Side-chain replacements in a minibinder against an HTH LytTR-type domain

An arginine on a loop of the target is the most distinctive residue of this site: in the starting model, acidic side chains from the binder's second and third helices converge on it. The target is an HTH LytTR-type domain-containing protein from Mycoplasmatota, and the binder is a 67-residue minibinder that touches it mainly through helix 3.

Target sequence: MIEYLTNHREGTIIYQTDGFYISKYSLLYTIEHLCMEYLFTYSGYRKAVKHVFNFTHLVPIYLDEDLQFIAVKRVRDYDNIFINIKSIDHIEQQKDMLQITFTSGRKLYIKMSLYRYNKLIENLSIIRNTKVKHFH

Starting binder: SKEEFIAALKELIKGFNKEQLDEVIDFIEELPGSVFTQEQKEEIMDFADDLIMDLELEEEHAKHANQ

Predicted starting complex, target first:
């Protein structure tokens, strides 16, 4: 299970439950490639989501029940991280940081308020519920 | 109105390249709050950022289509 994605000098580091590997694709293109495996482009997805829900800035990505990403910063920022929330065991707030513990036991520290994190989760839930509704 | 100006600005920058769009973002960010509120600045900057990402993805697709 993918846990999180980070930029690397030579592409993207993909952290998984049992290790990591380095893809030659940039972080942005890695996300585009993942979206295309589910038959949509990241650009089209962002446009549609912003139009339907009036979201701004950090638009969460719903791929399937096991792959749901939030961005920590602007997607173009080199220190941005995409986090698969389905791999998270728990989160602890520590001053101006969140400590994320994944089900694997791996830890990640991000500079984000718990309020902002919960807002991204709410937006992701809204997207998910809309997609599920259209299959009923 | 400022809303009409922002809409016109968004239409204008759609034709910009990535370097010009980065300059727009920097310029808007530095403007005093009397010109645009932080919310208005973020609306313009987010729109410009989306345009840059679209251009970057187009470049990545072109790069990999020739491999």
């Amino acid at each position: 299970m993918i846990e999180y994605l980070t930029n690397h000098r030579e592409g993207t580091i993909i952290y998984q439950t049992d290790g990591f590997y380095i893809s030659k694709y940039s972080l942005l293109y890695t996300i585009e490639h993942l979206c295309m495996e589910y038959l949509f482009t990241y650009s089209g997805y962002r446009k549609a989501v912003k139009h339907v829900f009036n979201f701004t800035h950090l638009v969460p990505i719903y791929l399937d029940e096991d792959l749901q990403f939030i961005a920590v910063k602007r997607v173009r920022d080199y220190d941005n991280i995409f986090i698969n929330i389905k791999s998270i065991d728990h989160i602890e707030q520590q001053k101006d940081m969140l400590q994320i513990t994944f089900t694997s036991g791996r830890k990640l520290y991000i500079k984000m308020s718990l309020y902002r994190y919960n807002k991204l989760i709410e937006n992701l839930s809204i997207i998910r519920n809309t997609k599920v509704k259209h299959f009923h | 109105s400022k809303e009409e100006f922002i809409a016109a600005l968004k239409e204008l920058i759609k034709g910009f390249n990535k370097e010009q769009l980065d300059e727009v973002i920097d310029f808007i960010e530095e403007l005093p709050g009397s010109v645009f509120t932080q919310e208005q600045k973020e609306e313009i900057m987010d729109f410009a950022d989306d345009l840059i990402m679209d251009l970057e993805l187009e470049e990545e697709h072109a790069k990999h289509a020739n491999q």

All structures and outcomes here are computed predictions, plausible but never checked by measurement. Each mutant is compared with the baseline, the best design so far. Residues belong to the binder unless marked as the target's.

1. Which better describes the Leu57→Ile/His64→Lys mutant: a stronger binder than the baseline, or a weaker one? Prediction: A far weaker one. In helix 3, Leu57 rests against target Leu28 and Glu32, and His64 against target Tyr25 and Tyr29. The mutant cannot be placed reliably, so its contacts are unknown. A beta-branched side chain and the loss of a ring could each spoil the fit.

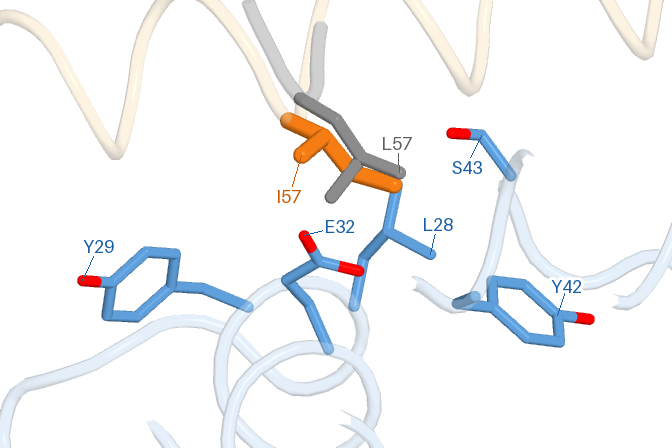
Leu57→Ile near target Leu28, Tyr29 and Glu32, with the old side chain gray, the new one orange and target residues blue. These views use one predicted model apiece and draw its polar contacts as dashes; the text follows the consensus of the predictions, so the two can differ.

2. Would you expect Leu57→Phe/His64→Ala to loosen this binder's hold on the target? Prediction: Yes, it loosens greatly. Again no dependable bound arrangement emerges. Phenylalanine may be too bulky beside target Leu28 and Glu32, while alanine is probably too short to reach the target tyrosines that His64 touches.

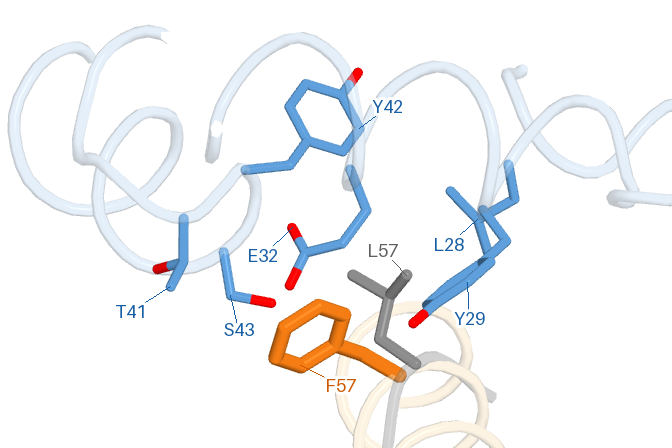
Leu57→Phe, laid onto the earlier design's pose, near target Leu28, Glu32 and Tyr42.

3. Does Asp50→Trp/His61→Arg/His64→Val undermine what the baseline already does well? Prediction: Yes, severely. Asp50 forms salt bridges with target Arg46 and Lys50, which tryptophan cannot do. His61 lies against target Tyr29 and Met36 and hydrogen-bonds to target Glu32. With the His64 ring also gone and the mutant's placement uncertain, no single replacement can be blamed.

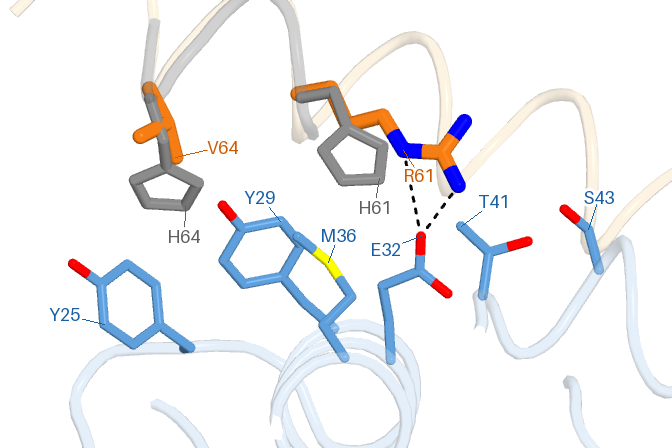
His61→Arg/His64→Val near target Tyr25, Tyr29, Glu32 and Met36.

4. Does Asp49→Glu/His61→Met/His64→Leu make this a weaker binder? Prediction: Yes, much weaker. The baseline pairs Asp49 with target Arg76 and sets both histidines against target Tyr29. The model offers no trustworthy new contacts to explain the drop. Every mutant so far lacks His64, which suggests that its ring matters.

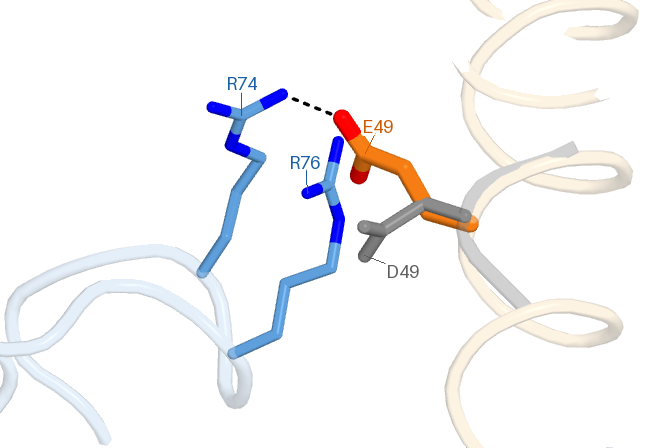
Asp49→Glu near target Arg74 and Arg76.

5. Does Asp49→Glu/Met53→Ile/His61→Met weaken or strengthen binding? Prediction: Neither; it is about steady, and the starting design stays the baseline. The longer Glu49 trades a salt bridge with target Arg76 for bridges to target Arg46 and Arg74, and reaches the backbone of target Val75. Ile53 keeps methionine's packing partners and adds target Tyr42. Met61, however, only grazes target Tyr29 and lacks the hydrogen bond to target Glu32, so gains and losses may cancel.

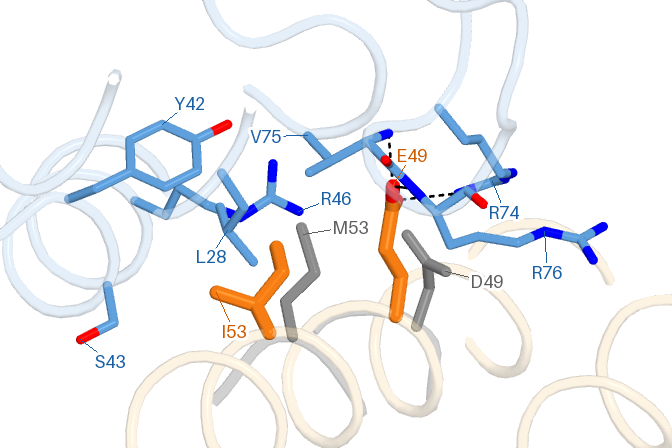
Met53→Ile/Asp49→Glu near target Leu28, Arg46, Arg74 and Val75.

6. Which better describes Glu42→Tyr/Met53→Ile: a stronger binder than the baseline, or a weaker one? Prediction: A stronger binder, and both replacements carry forward. Tyr42 still lies against target His57, though without glutamate's hydrogen bond. Ile53 stays on target Leu28 and Val75 but leaves target Arg46. The contacts alone do not explain the gain; a ring against histidine, or a less flexible hydrophobic side chain, may fit better.

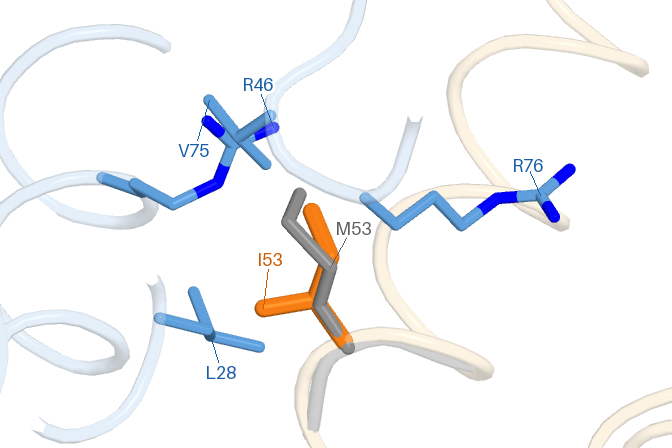
Met53→Ile near target Leu28, Arg46 and Val75.

7. Would you expect Asp49→Glu/His61→Tyr to loosen the binder's hold? Prediction: No, it tightens it, and this mutant becomes the baseline. Glu49 bridges target Arg46 and Arg74 and hydrogen-bonds to the backbone of target Val75 and Arg76. Target Arg76, formerly paired with Asp49, now meets the binder's Ile25 and Asp26 in helix 2. Tyr61 keeps histidine's packing against target Tyr29 and its hydrogen bond to target Glu32. Met61 does not, which may explain why mutant 5 shows no gain, although position 42 differs too.

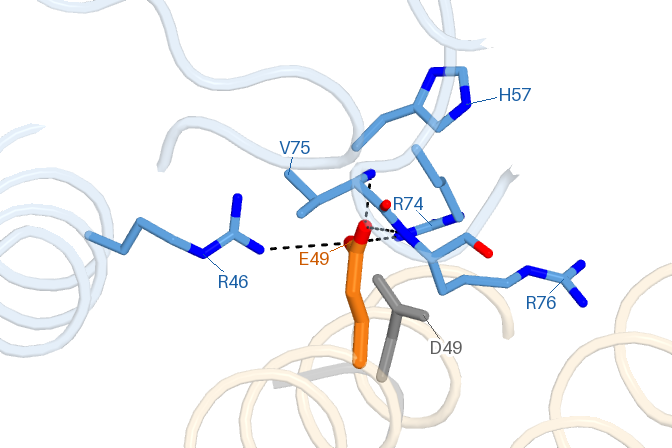
Asp49→Glu near target Arg46, Arg74, Val75 and Arg76.

8. Does Tyr42→Lys/Glu60→Asp/Gln67→Asn undermine what the baseline does well? Prediction: Yes, badly. Tyr42 covers target Thr56 and His57, whereas Lys42 scarcely reaches the threonine and brings positive charge toward an already basic surface. Asp60 preserves the contacts with target Ser26 and Tyr29, but the terminal Asn67 loses glutamine's hydrogen bond to target Lys24. Salt bridges from Glu49 to target Arg46 and from Asp50 to target Lys50 also disappear.

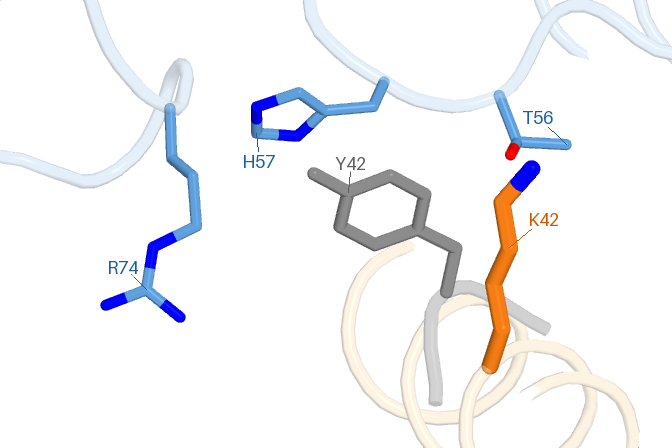
Tyr42→Lys near target Thr56, His57 and Arg74.

9. Does Gln20→Arg/Ile25→Met/His64→Lys make this a weaker binder? Prediction: Yes, weaker. Position 20, in helix 2, has no lasting target contact before or after, and Met25 extends isoleucine's packing on target Arg76 to target Arg74. Lys64 only brushes target Tyr25 and Tyr29, and Glu60 loses its hydrogen bond to target Ser26. The likeliest reading is that flexible lysine substitutes poorly for a flat ring against tyrosines.

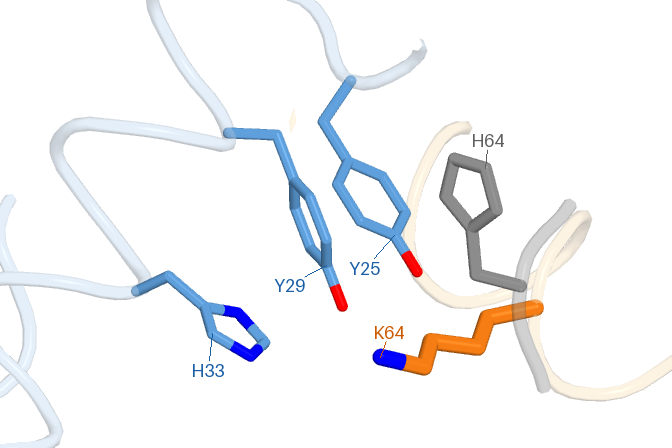
His64→Lys near target Tyr25, Tyr29 and His33.

10. Does Ile25→Asp/Glu29→Leu/Gln67→Arg weaken or strengthen binding? Prediction: It weakens it sharply. Asp25 swaps packing for salt bridges with target Arg74 and Arg76, but Asp26 loses its own bridge to the latter, and Tyr42 leaves target Thr56 and His57. Leu29 gives up a faint contact with target Arg76, and Arg67 the hydrogen bond to target Lys24. New charge pairs apparently fail to repay these losses.

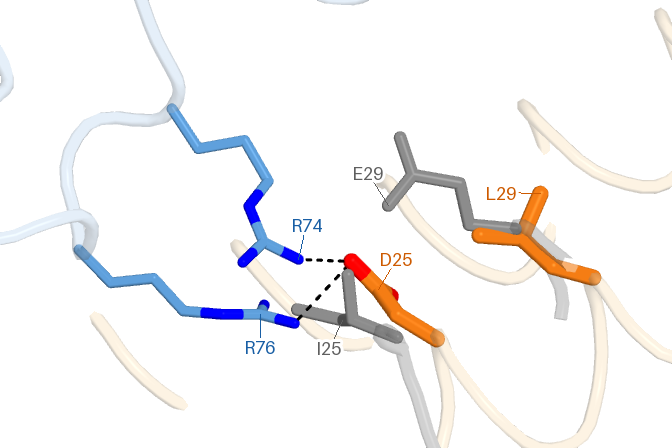
Ile25→Asp/Glu29→Leu near target Arg74 and Arg76.

11. Which better describes Glu49→Asp/Gln67→Ala: stronger than the baseline, or weaker? Prediction: Far weaker. Shorter by a methylene, Asp49 returns to target Arg76 and no longer reaches target Arg46, Arg74 or the loop backbone. Ile25 and Asp26 lose their contacts with target Arg76 as well. Reach seems to matter beyond charge here, though Ala67 also forfeits the hydrogen bond to target Lys24.

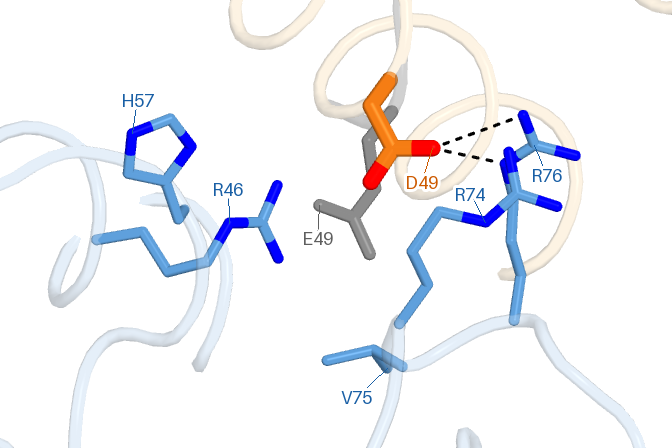
Glu49→Asp near target Arg46, Arg74, Val75 and Arg76.

12. Would you expect Ile25→Phe/Asp26→Glu/Glu49→Tyr to loosen the binder's hold? Prediction: Yes, by a wide margin. Tyr49 lies against target Arg46 and Arg74 and still bonds to the backbone of target Val75, but a neutral ring cannot form glutamate's salt bridges. Phe25 shifts from target Arg76 to target Arg74, and Glu26 loses aspartate's bridge to target Arg76. Packing probably cannot replace charge pairing among these arginines.

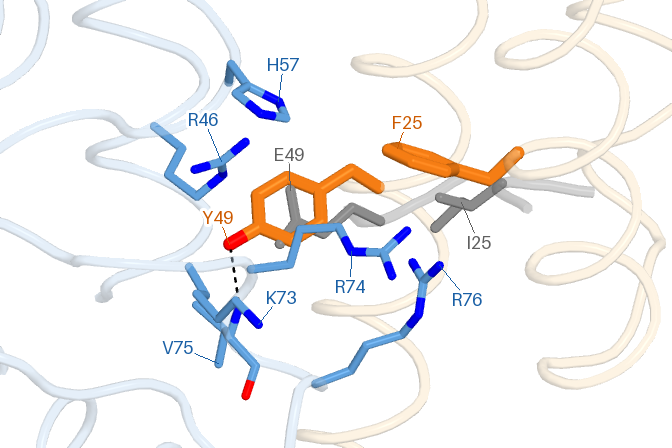
Glu49→Tyr/Ile25→Phe near target Arg46, Arg74, Val75 and Arg76.

13. Does Tyr42→Asn/Glu49→Asn/Asp50→Gln undermine the baseline's strengths? Prediction: Yes, heavily. The small Asn42 hardly meets target His57, and Asn49 retains only a glancing contact with target Arg76. Gln50 hydrogen-bonds to target Ser43 and Arg46 in place of aspartate's salt bridges. Neutralizing acids that face a basic surface is plausibly costly, as is removing the ring.

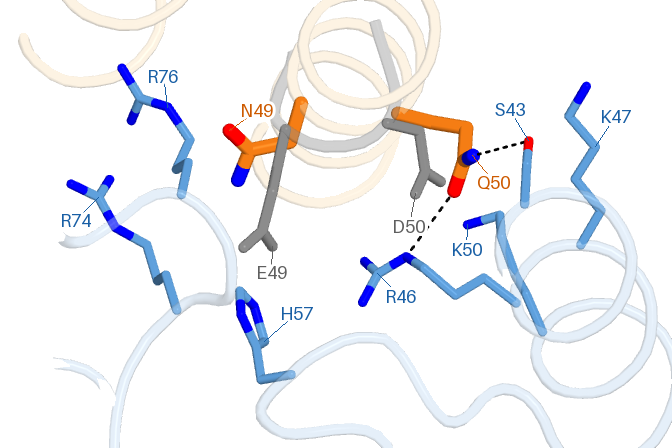
Glu49→Asn/Asp50→Gln near target Ser43, Arg46, Lys50 and Arg76.

14. Does Ile53→Val/Tyr61→Phe/Gln67→Ile make this a weaker binder? Prediction: Yes, much weaker. Val53 still touches target Leu28, Arg46 and Val75, exchanging target Tyr42 for target Ser43. Lacking a hydroxyl, Phe61 loses the hydrogen bond to target Glu32 and only skims target Tyr29, while Ile67 loses target Lys24. The hydroxyl may hold the ring in place, but this mutant does not isolate it.

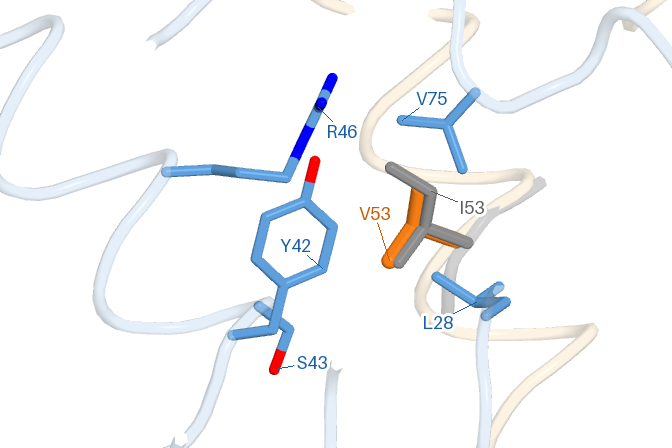
Ile53→Val near target Leu28, Tyr42, Arg46 and Val75.

15. Does Asp22→Asn/Ile25→Met/Gly33→Leu weaken or strengthen binding? Prediction: It strengthens it, and all three replacements join the baseline. In helix 2, Asn22 turns a salt bridge with target Arg76 into a hydrogen bond, while Glu29 gains a bridge to that arginine. Met25 spans target Arg74 and Arg76, where isoleucine meets only the latter. Loop position 33 makes no persistent target contact either way. A closer fit around the arginines may explain the gain, but Met25 also appears in mutant 9 and cannot take sole credit.

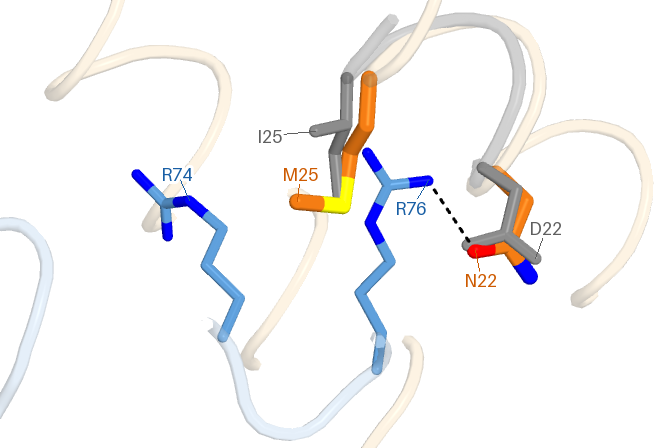
Ile25→Met/Asp22→Asn near target Arg74 and Arg76.

16. Which better describes Asp26→Phe/Glu29→Asn/Glu60→Trp: a stronger binder than the baseline, or a weaker one? Prediction: A far weaker one. The replacements remove acids that pair with target Arg76 and put a bulky ring where Glu60 meets target Ser26 and Tyr29. The mutant has no reliable position on the target, so lost charge and crowding remain only possible causes.

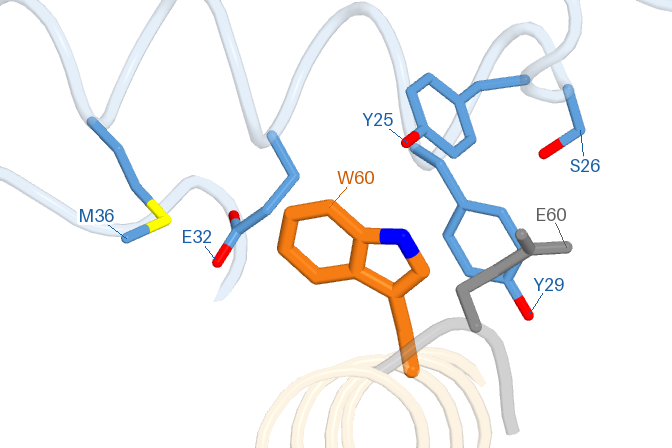
Glu60→Trp near target Tyr25, Ser26 and Tyr29.

The best design overall is mutant 15, predicted to bind far better than the start. It carries Asp22→Asn/Ile25→Met/Gly33→Leu/Glu42→Tyr/Asp49→Glu/Met53→Ile/His61→Tyr.

Final binder: SKEEFIAALKELIKGFNKEQLNEVMDFIEELPLSVFTQEQKYEIMDFAEDLIIDLELEEEYAKHANQ

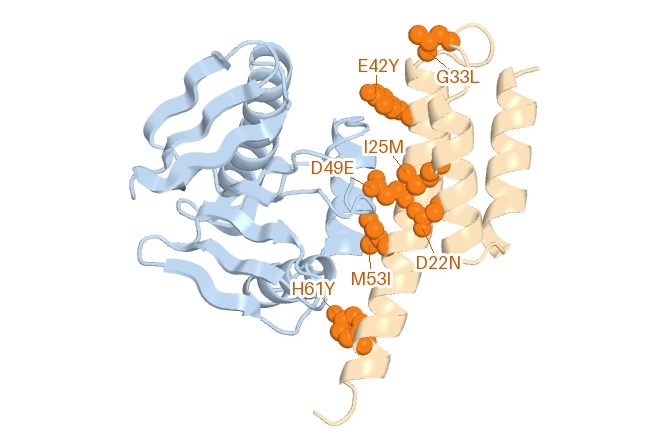
The whole final complex, with the target pale blue, the binder pale orange and side chains that differ from the start as orange spheres.

Against this target's basic patch, the predictions favor well-placed acids: glutamate at 49 to reach target Arg46, Arg74 and the loop backbone, Asp50 for target Arg46 and Lys50, and Asp26 and Glu29 for target Arg76. Around them they favor methionine at 25 along the arginines, a hydrogen-bonding side chain at 22, and tyrosine at 42 against target Thr56 and His57.

Farther along helix 3, they favor aliphatic Ile53 and Leu57 beside target Leu28, Glu60 near target Ser26, a ring at 61 that can hydrogen-bond to target Glu32, and His64 against target Tyr25 and Tyr29. They disfavor replacing His64, shortening or neutralizing Glu49, putting lysine or asparagine at 42, and exchanging the acids at 26, 49, 50 or 60 for bulky rings. Because every mutant combines replacements, each of these preferences is an inference.